# Editing a helical minibinder against a response regulatory domain

The starting design is a 71-residue minibinder that lays two helices against a response regulatory domain-containing protein from Acidobacteriota.

Target sequence: MSTRPRRDRPLVLIVDDDLASRELLASYLEPEGYAVVIVSSGTAAIEEARRLLPDLVVTDVLMPGHGGLQTLFVLRNMPETSEIPAIVVSGISPRILDLMPAAAYLVKPVERQKFVETVLNCLNFPSAKKPDRLPH

Starting binder sequence: SKEDLKALKKLLKFAKELDEDAAKIIKRLKKSGDAHSPSTKREIANLKKTRKGLQKLIKKLEKEIKKLEAE

Structure prediction before any mutation:
Amino acid sequence: MSTRPRRDRPLVLIVDDDLASRELLASYLEPEGYAVVIVSSGTAAIEEARRLLPDLVVTDVLMPGHGGLQTLFVLRNMPETSEIPAIVVSGISPRILDLMPAAAYLVKPVERQKFVETVLNCLNFPSAKKPDRLPH
Amino acid sequence: SKEDLKALKKLLKFAKELDEDAAKIIKRLKKSGDAHSPSTKREIANLKKTRKGLQKLIKKLEKEIKKLEAE
Repeated sequence: MSTRPRRDRPLVLIVDDDLASRELLASYLEPEGYAVVIVSSGTAAIEEARRLLPDLVVTDVLMPGHGGLQTLFVLRNMPETSEIPAIVVSGISPRILDLMPAAAYLVKPVERQKFVETVLNCLNFPSAKKPDRLPH
Repeated sequence: SKEDLKALKKLLKFAKELDEDAAKIIKRLKKSGDAHSPSTKREIANLKKTRKGLQKLIKKLEKEIKKLEAE
């Protein structure tokens, strides 16, 4: 049973083991009206993504324990989560980052405006009109 | 750069370890008492697909590492 929940605010799952980094990214998103869930491991990310079916995942592929890369590849290959877009953030060159199967790539340190714009683009792509705020 | 090479090698290590973990899980599932059940067959198929993606990434990373080491 993998029906995505309807929600007024898009839900973003942030996967990063670095407290300062994930709190910074959350601080960029919450004023923009997004709901944010933060996890610090790949195992937690997979569990929460399956449970919550977020609208977007933001993950660091270089976090210890392989969790960022694990998150990206596992969610891509599970039917209930395979359509959830992912943004990869990392301290490596953008040229290398686009080897990852993600919707967008950002280099740390991540600037607020660039991050917010990237998140908005990923949530609105394709540019079809957003569903109305429903339930009925 | 030197930082790029270090990051690529770390990603390569991660990708290889994940691929090996998937292989071990597939082997265990094939030996299990419910190896022929639809749910177990589906889990094995998903793991094989994950492995194919990881193996493709591993090849790309090895190519990029080789390029940077030649510079």

The binder's first helix runs from the target's Ile92 and Ile96, past Leu62, to His66, Leu69 and Gln70. Its second helix covers the target's Leu69, Phe73, Leu99 and Met100.

Every structure and every effect on binding here is computed, not measured. Each trial edits the working design, the best one so far, and is compared with it.

## Trial 1: Leu54Met

True or false: with Leu54Met, the binder holds the target less well. False; it is predicted to bind just as well. Methionine leans on the target's Phe73 as leucine does, so one greasy side chain seems to stand in for another. Leu54 stays.

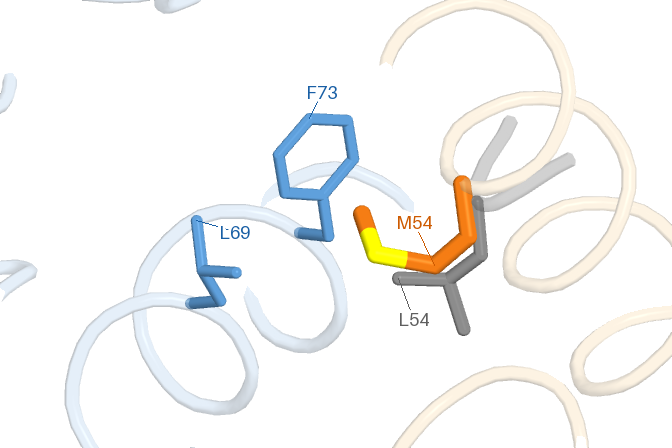
Leu54Met beside the target's Leu69 and Phe73, with the old side chain gray, the new one orange and target residues blue. In every panel, a dashed line is a polar contact in that particular model; the text counts only contacts that most of the models share.

## Trial 2: Asn46Tyr

Would Asn46Tyr be worth keeping? Not especially; predicted binding barely changes. Asparagine, on the second helix, only grazes the target's Asn77 and Pro79. Tyrosine rests against Pro79, but the binder's Glu17 loses touch with the target's His66. Asn46 stays.

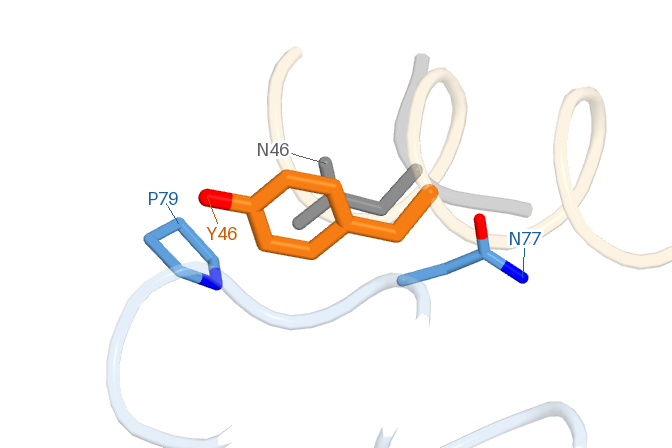
Asn46Tyr with the target's Asn77 and Pro79.

## Trial 3: Lys60His

With Lys60His, is binding tightened or loosened? Seemingly neither, in the model. Histidine keeps lysine's contact with the target's Leu99 and adds Pro135. That proline lies at the target's tail end, which may be too mobile to offer much grip. Lys60 stays.

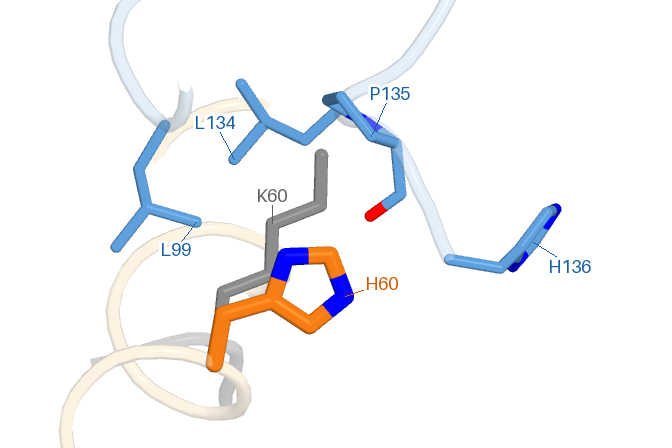
Lys60His with the target's Leu99, Pro135 and His136.

## Trial 4: Asp4Leu and Glu17Met

In which direction do Asp4Leu and Glu17Met push binding? Downward, by prediction. In the working design, Asp4 lies against the target's Ile96 and Glu17 against its His66. With both acids made hydrophobic, the binder cannot be placed reliably. Either edit could be responsible, and both are dropped.

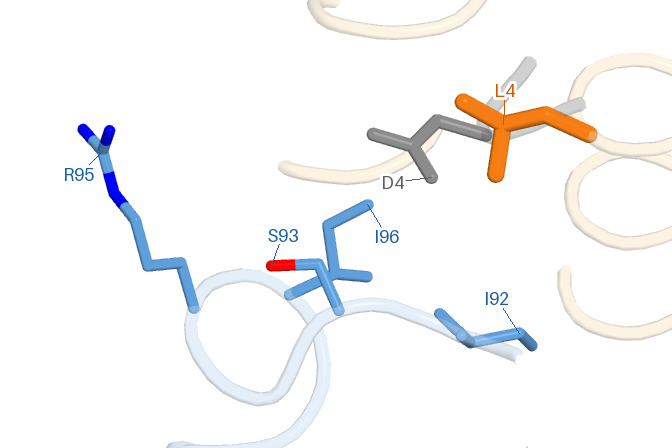
Asp4Leu with the target's Ile92, Ser93, Arg95 and Ile96.

## Trial 5: Phe14Arg

Verdict on Phe14Arg? Detrimental, as modelled. Phenylalanine, on the first helix, rests on the target's Leu62 and His66, while the arginine variant finds no dependable position. A long, positively charged side chain may suit this loop poorly. Phe14 stays.

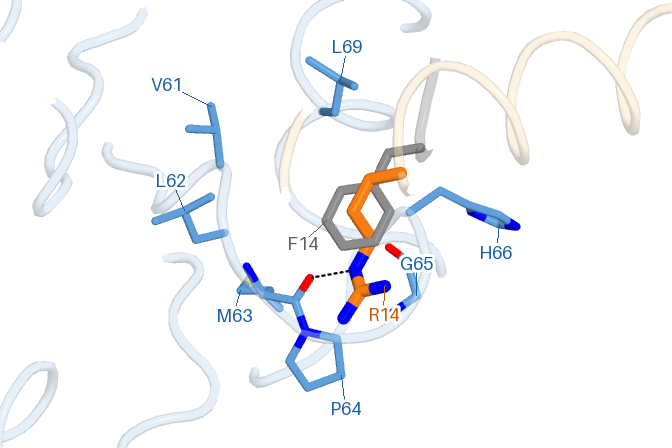
Phe14Arg at the target loop that includes Leu62, Gly65 and His66.

## Trial 6: Leu8Trp

Does Leu8Trp leave the binder better or worse off? Neither; predicted binding looks about equal. Tryptophan retains leucine's contact with the target's Ile96 and reaches Arg95, while the binder's Leu61 also meets Ile96. There seems to be room for bulk here, but little reward. Leu8 stays.

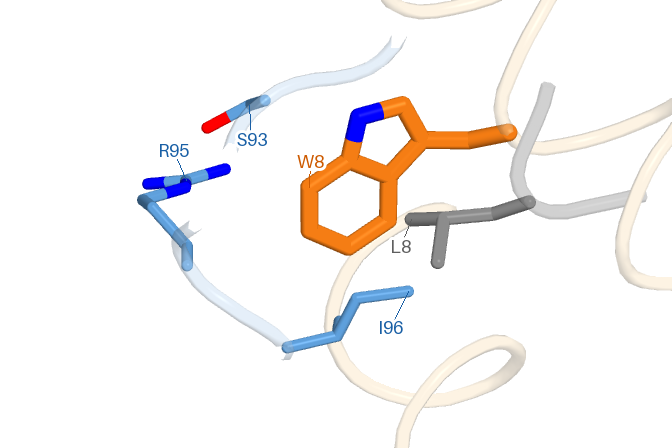
Leu8Trp with the target's Ser93, Arg95 and Ile96.

## Trial 7: Phe14Trp

True or false: Phe14Trp weakens binding. False; the prediction is much the same. The larger ring keeps the target's Leu62 and His66, spreads onto Pro64 and Gly65, and hydrogen-bonds to the Gly65 backbone. Elsewhere, the target's Arg95 gains a salt bridge with the binder's Glu64 but also a like-charged neighbor in Lys67. The extra contacts bring no net benefit, so Phe14 stays.

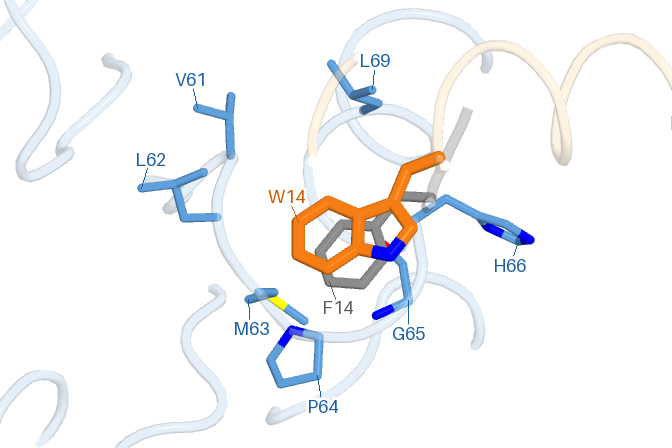
Phe14Trp with the target's Leu62, Pro64, Gly65 and His66.

## Trial 8: Leu57Asn

Would Leu57Asn be worth adopting? No, predicted binding declines. Leucine, on the second helix, sits among the target's Leu69, Phe73 and Met100, and with asparagine the binder's placement becomes uncertain. This greasy patch probably offers a polar amide nothing to replace the water it must shed. Leu57 stays.

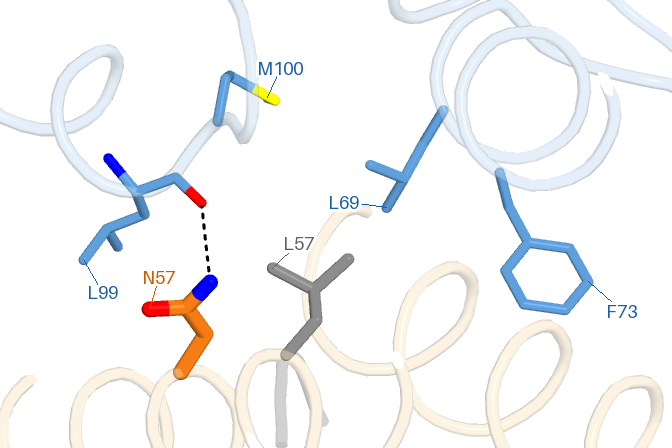
Leu57Asn with the target's Leu69, Phe73, Leu99 and Met100.

## Trial 9: Gly53Asp

Does Gly53Asp tighten or loosen binding? It tightens it, by the look of the model. Glycine, having no side chain, only brushes the target's Phe73. Aspartate presses against that ring, forms a salt bridge with Arg76 and hydrogen-bonds to Asn77. A short acid seems well matched to this polar rim of the hydrophobic patch.

Elsewhere, the binder's Lys60 pairs with the target's Asp132, and its Leu57 slips away from Leu69. Gly53Asp enters the working design.

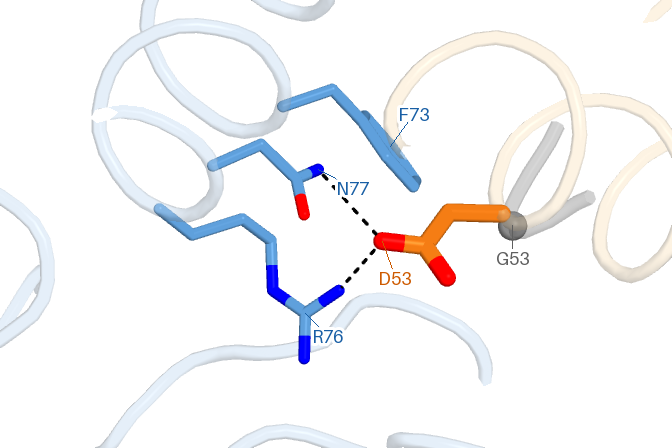
Gly53Asp with the target's Phe73, Arg76 and Asn77.

## Trial 10: Phe14Leu and Asp53Tyr

Which way do Phe14Leu and Asp53Tyr move binding? Sharply downward, by prediction. No trustworthy arrangement of the complex emerges. Tyrosine cannot reproduce aspartate's salt bridge to the target's Arg76, a plausible cause, but the simultaneous change beside Leu62 and His66 prevents assigning blame. Both edits are dropped.

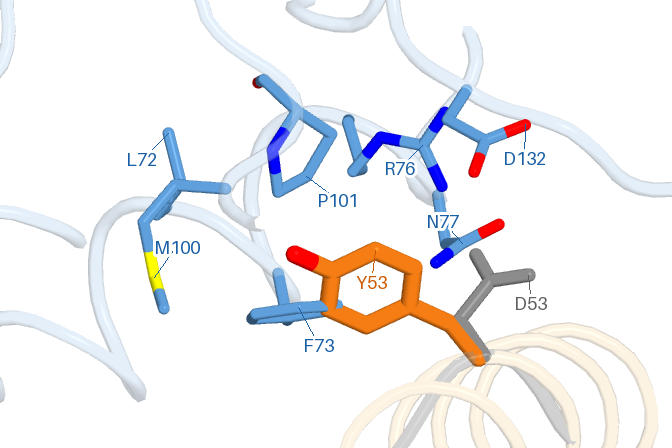
Asp53Tyr, laid onto the earlier design's pose, with the target's Phe73, Arg76 and Asn77.

## Trial 11: Leu8Ile and Leu11Phe

Verdict on Leu8Ile with Leu11Phe? Detrimental, in the model. On the first helix, Leu8 touches the target's Ile96, and Leu11 nestles against Val61, Leu62 and Leu69. The variant has no clear docking position. Both replacements are hydrophobic, so shape may be the trouble, whether isoleucine's branching or phenylalanine's bulk. Both leucines stay.

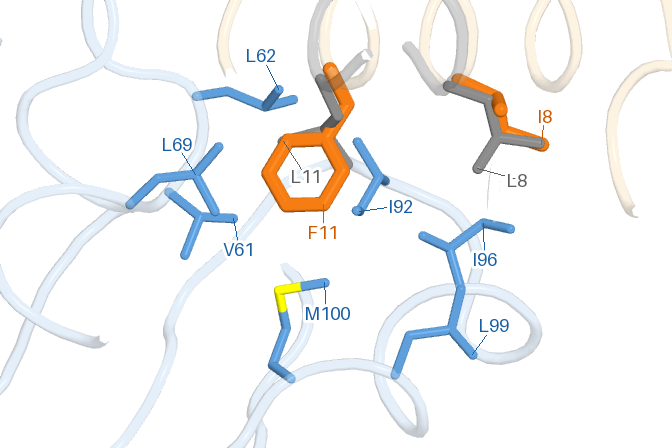
Leu8Ile and Leu11Phe with the target's Val61, Leu62, Leu69 and Ile96.

## Trial 12: Lys52Arg

Is the binder better or worse with Lys52Arg? Neither; computed binding is about level. This second-helix position has no lasting contact with the target before or after, and the charge is unchanged. Lys52 stays.

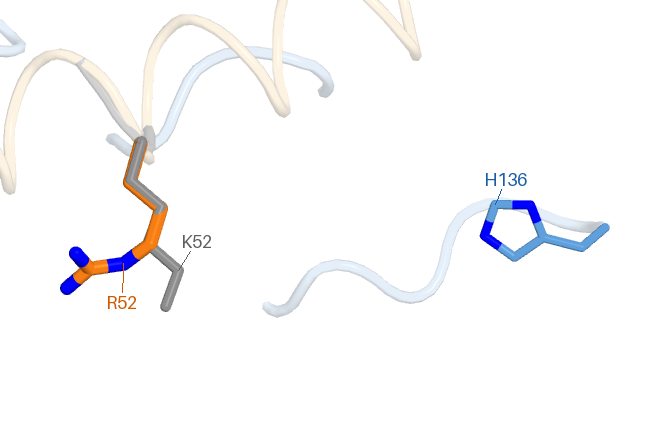
Lys52Arg with the target's His136.

## Trial 13: Asp4Ser

True or false: with Asp4Ser, the binder falls behind the working design. True, it is predicted to bind less well. Aspartate lies against the target's Ile96, and with serine the model cannot settle on a placement. That contact alone does not explain the loss, though the acid's charge may matter. Asp4 stays.

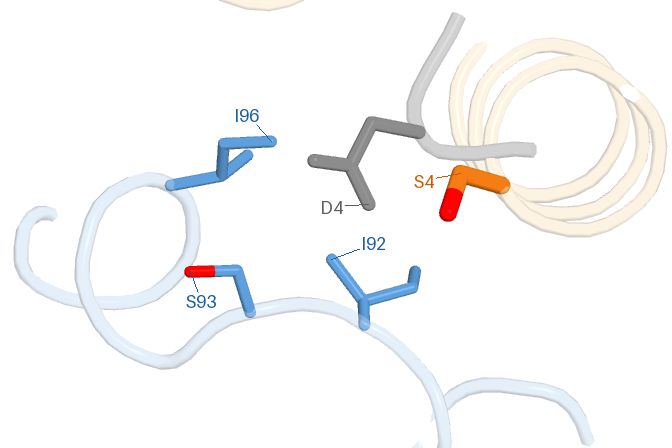
Asp4Ser with the target's Ile92, Ser93 and Ile96.

## Trial 14: Leu11Phe and Leu18Met

Would Leu11Phe and Leu18Met be worth keeping? No, predicted binding falls steeply. Leu11 normally meets the target's Val61, Leu62 and Leu69, while Leu18 meets His66, Leu69 and Gln70. The variant cannot be positioned with any assurance. Leu11Phe has now appeared in two losing pairs, which suggests crowding, but neither isolates it. Both edits are dropped.

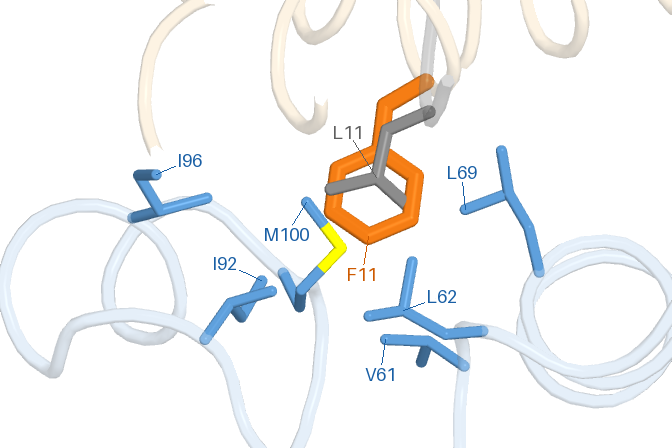
Leu11Phe with the target's Val61, Leu62, Leu69 and Met100.

## Trial 15: Thr50Val

With Thr50Val, is binding tightened or loosened? Tightened, the model suggests. Threonine, on the second helix, only skims the target's Phe73, Val74 and Asn77, whereas valine sits snugly against them. The edit swaps a hydroxyl for a methyl at nearly constant size, which probably suits this largely nonpolar surface. Although the binder's Lys60 loses its salt bridge to Asp132, Thr50Val is carried forward.

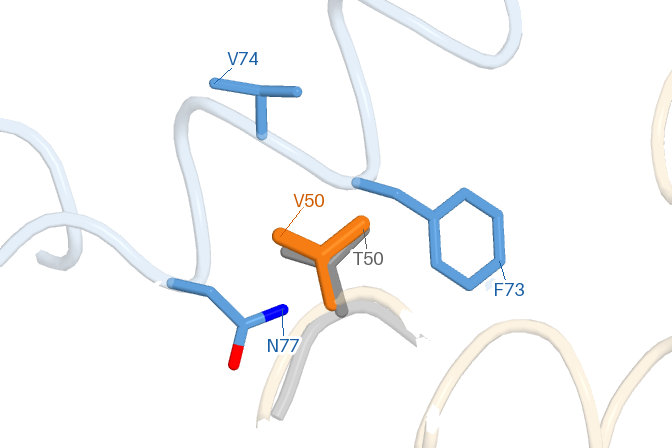
Thr50Val with the target's Phe73, Val74 and Asn77.

## Trial 16: Leu57Phe

In which direction does Leu57Phe push binding? Strongly upward, by prediction. Leucine at this point touches the target's Phe73, Leu99 and Met100. Phenylalanine keeps those and recovers Leu69, and the binder's Glu64 also settles against Leu99. The larger nonpolar ring probably fills space that leucine leaves open. Leu57Phe joins the working design.

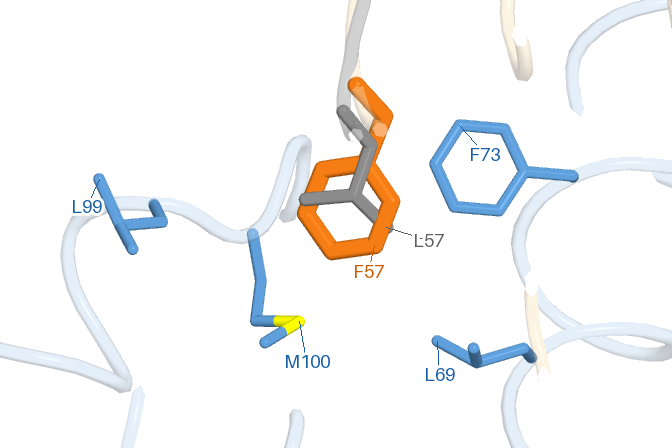
Leu57Phe with the target's Leu69, Phe73, Leu99 and Met100.

## Trial 17: Asp21Glu

Verdict on Asp21Glu? Neutral, as computed. Either acid hydrogen-bonds from the first helix to the target's His66, so the extra length seems to add nothing. Asp21 stays.

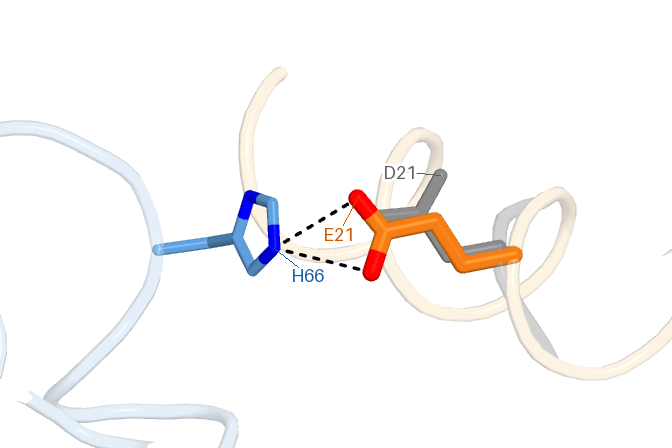
Asp21Glu with the target's His66.

## Trial 18: Phe57Tyr

Does Phe57Tyr leave binding better or worse? Worse, the model says. Tyrosine touches the same target residues, Leu69, Phe73, Leu99 and Met100, so the contacts alone do not explain it. Its hydroxyl is probably unwelcome in this greasy setting, as asparagine's amide seems to be. Phe57 stays.

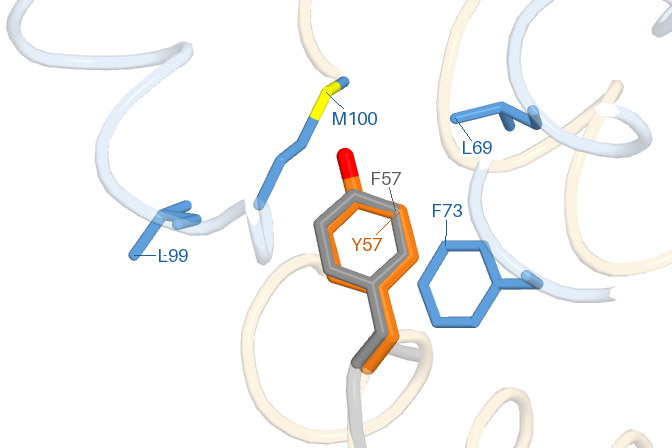
Phe57Tyr with the target's Leu69, Phe73, Leu99 and Met100.

## Trial 19: Phe14Asp and Leu54Val

True or false: with Phe14Asp and Leu54Val, the binder holds the target less well. False; it is predicted to bind better. Aspartate gives up the target's Leu62 and Gly65 but stays against His66, and valine keeps leucine's contact with Phe73. The binder's Leu18 now reaches Phe73, while its Leu11 leaves Val61.

Smaller side chains may let the helices seat differently, or an acid may suit His66, but neither edit can take the credit alone. Both are carried forward.

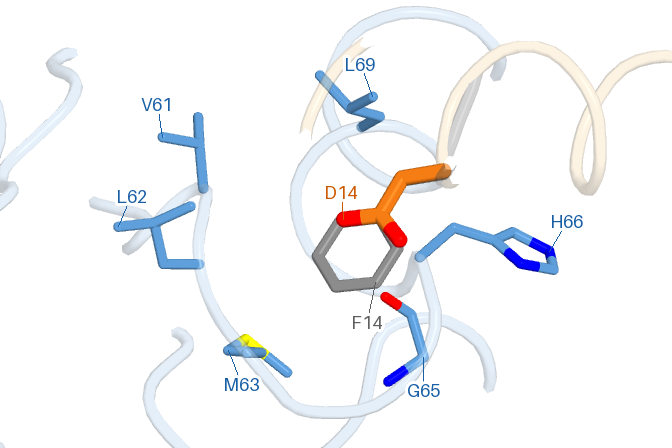
Phe14Asp with the target's Leu62, Gly65 and His66.

## The best design

The best design combines Phe14Asp, Thr50Val, Gly53Asp, Leu54Val and Leu57Phe. It is predicted to bind far better than the starting design, with a confidently modelled interface.

Final binder sequence: SKEDLKALKKLLKDAKELDEDAAKIIKRLKKSGDAHSPSTKREIANLKKVRKDVQKFIKKLEKEIKKLEAE

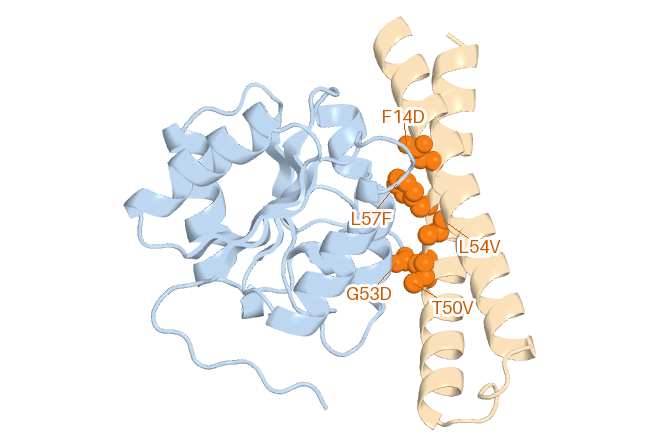
The whole final complex, with the target pale blue, the binder pale orange and side chains that differ from the start as orange spheres.

## What this target wants

The predictions favor nonpolar cover around the target's Phe73. Binder position 57 does best with phenylalanine, which spans Leu69, Phe73, Leu99 and Met100, and polar groups there are best avoided. Valine is favored at 50, while modest hydrophobic side chains serve at 54. At the rim, aspartate at 53 pairs with the target's Arg76 and Asn77.

On the first helix, the predictions favor retaining Asp4, which in the final model hydrogen-bonds to the target's Ser93, and an acid at 21 for His66. Leucines at 8, 11 and 18 supply hydrophobic contact, although the case for keeping 11 and 18 rests on paired edits. Position 14 need not be aromatic: aspartate works alongside Val54, whereas arginine is disfavored.

Extra contacts from rings at 8, 14, 46 and 60 bring no predicted gain. Matching each side chain's size and polarity to the surface beneath it appears to matter more than touching more of the target.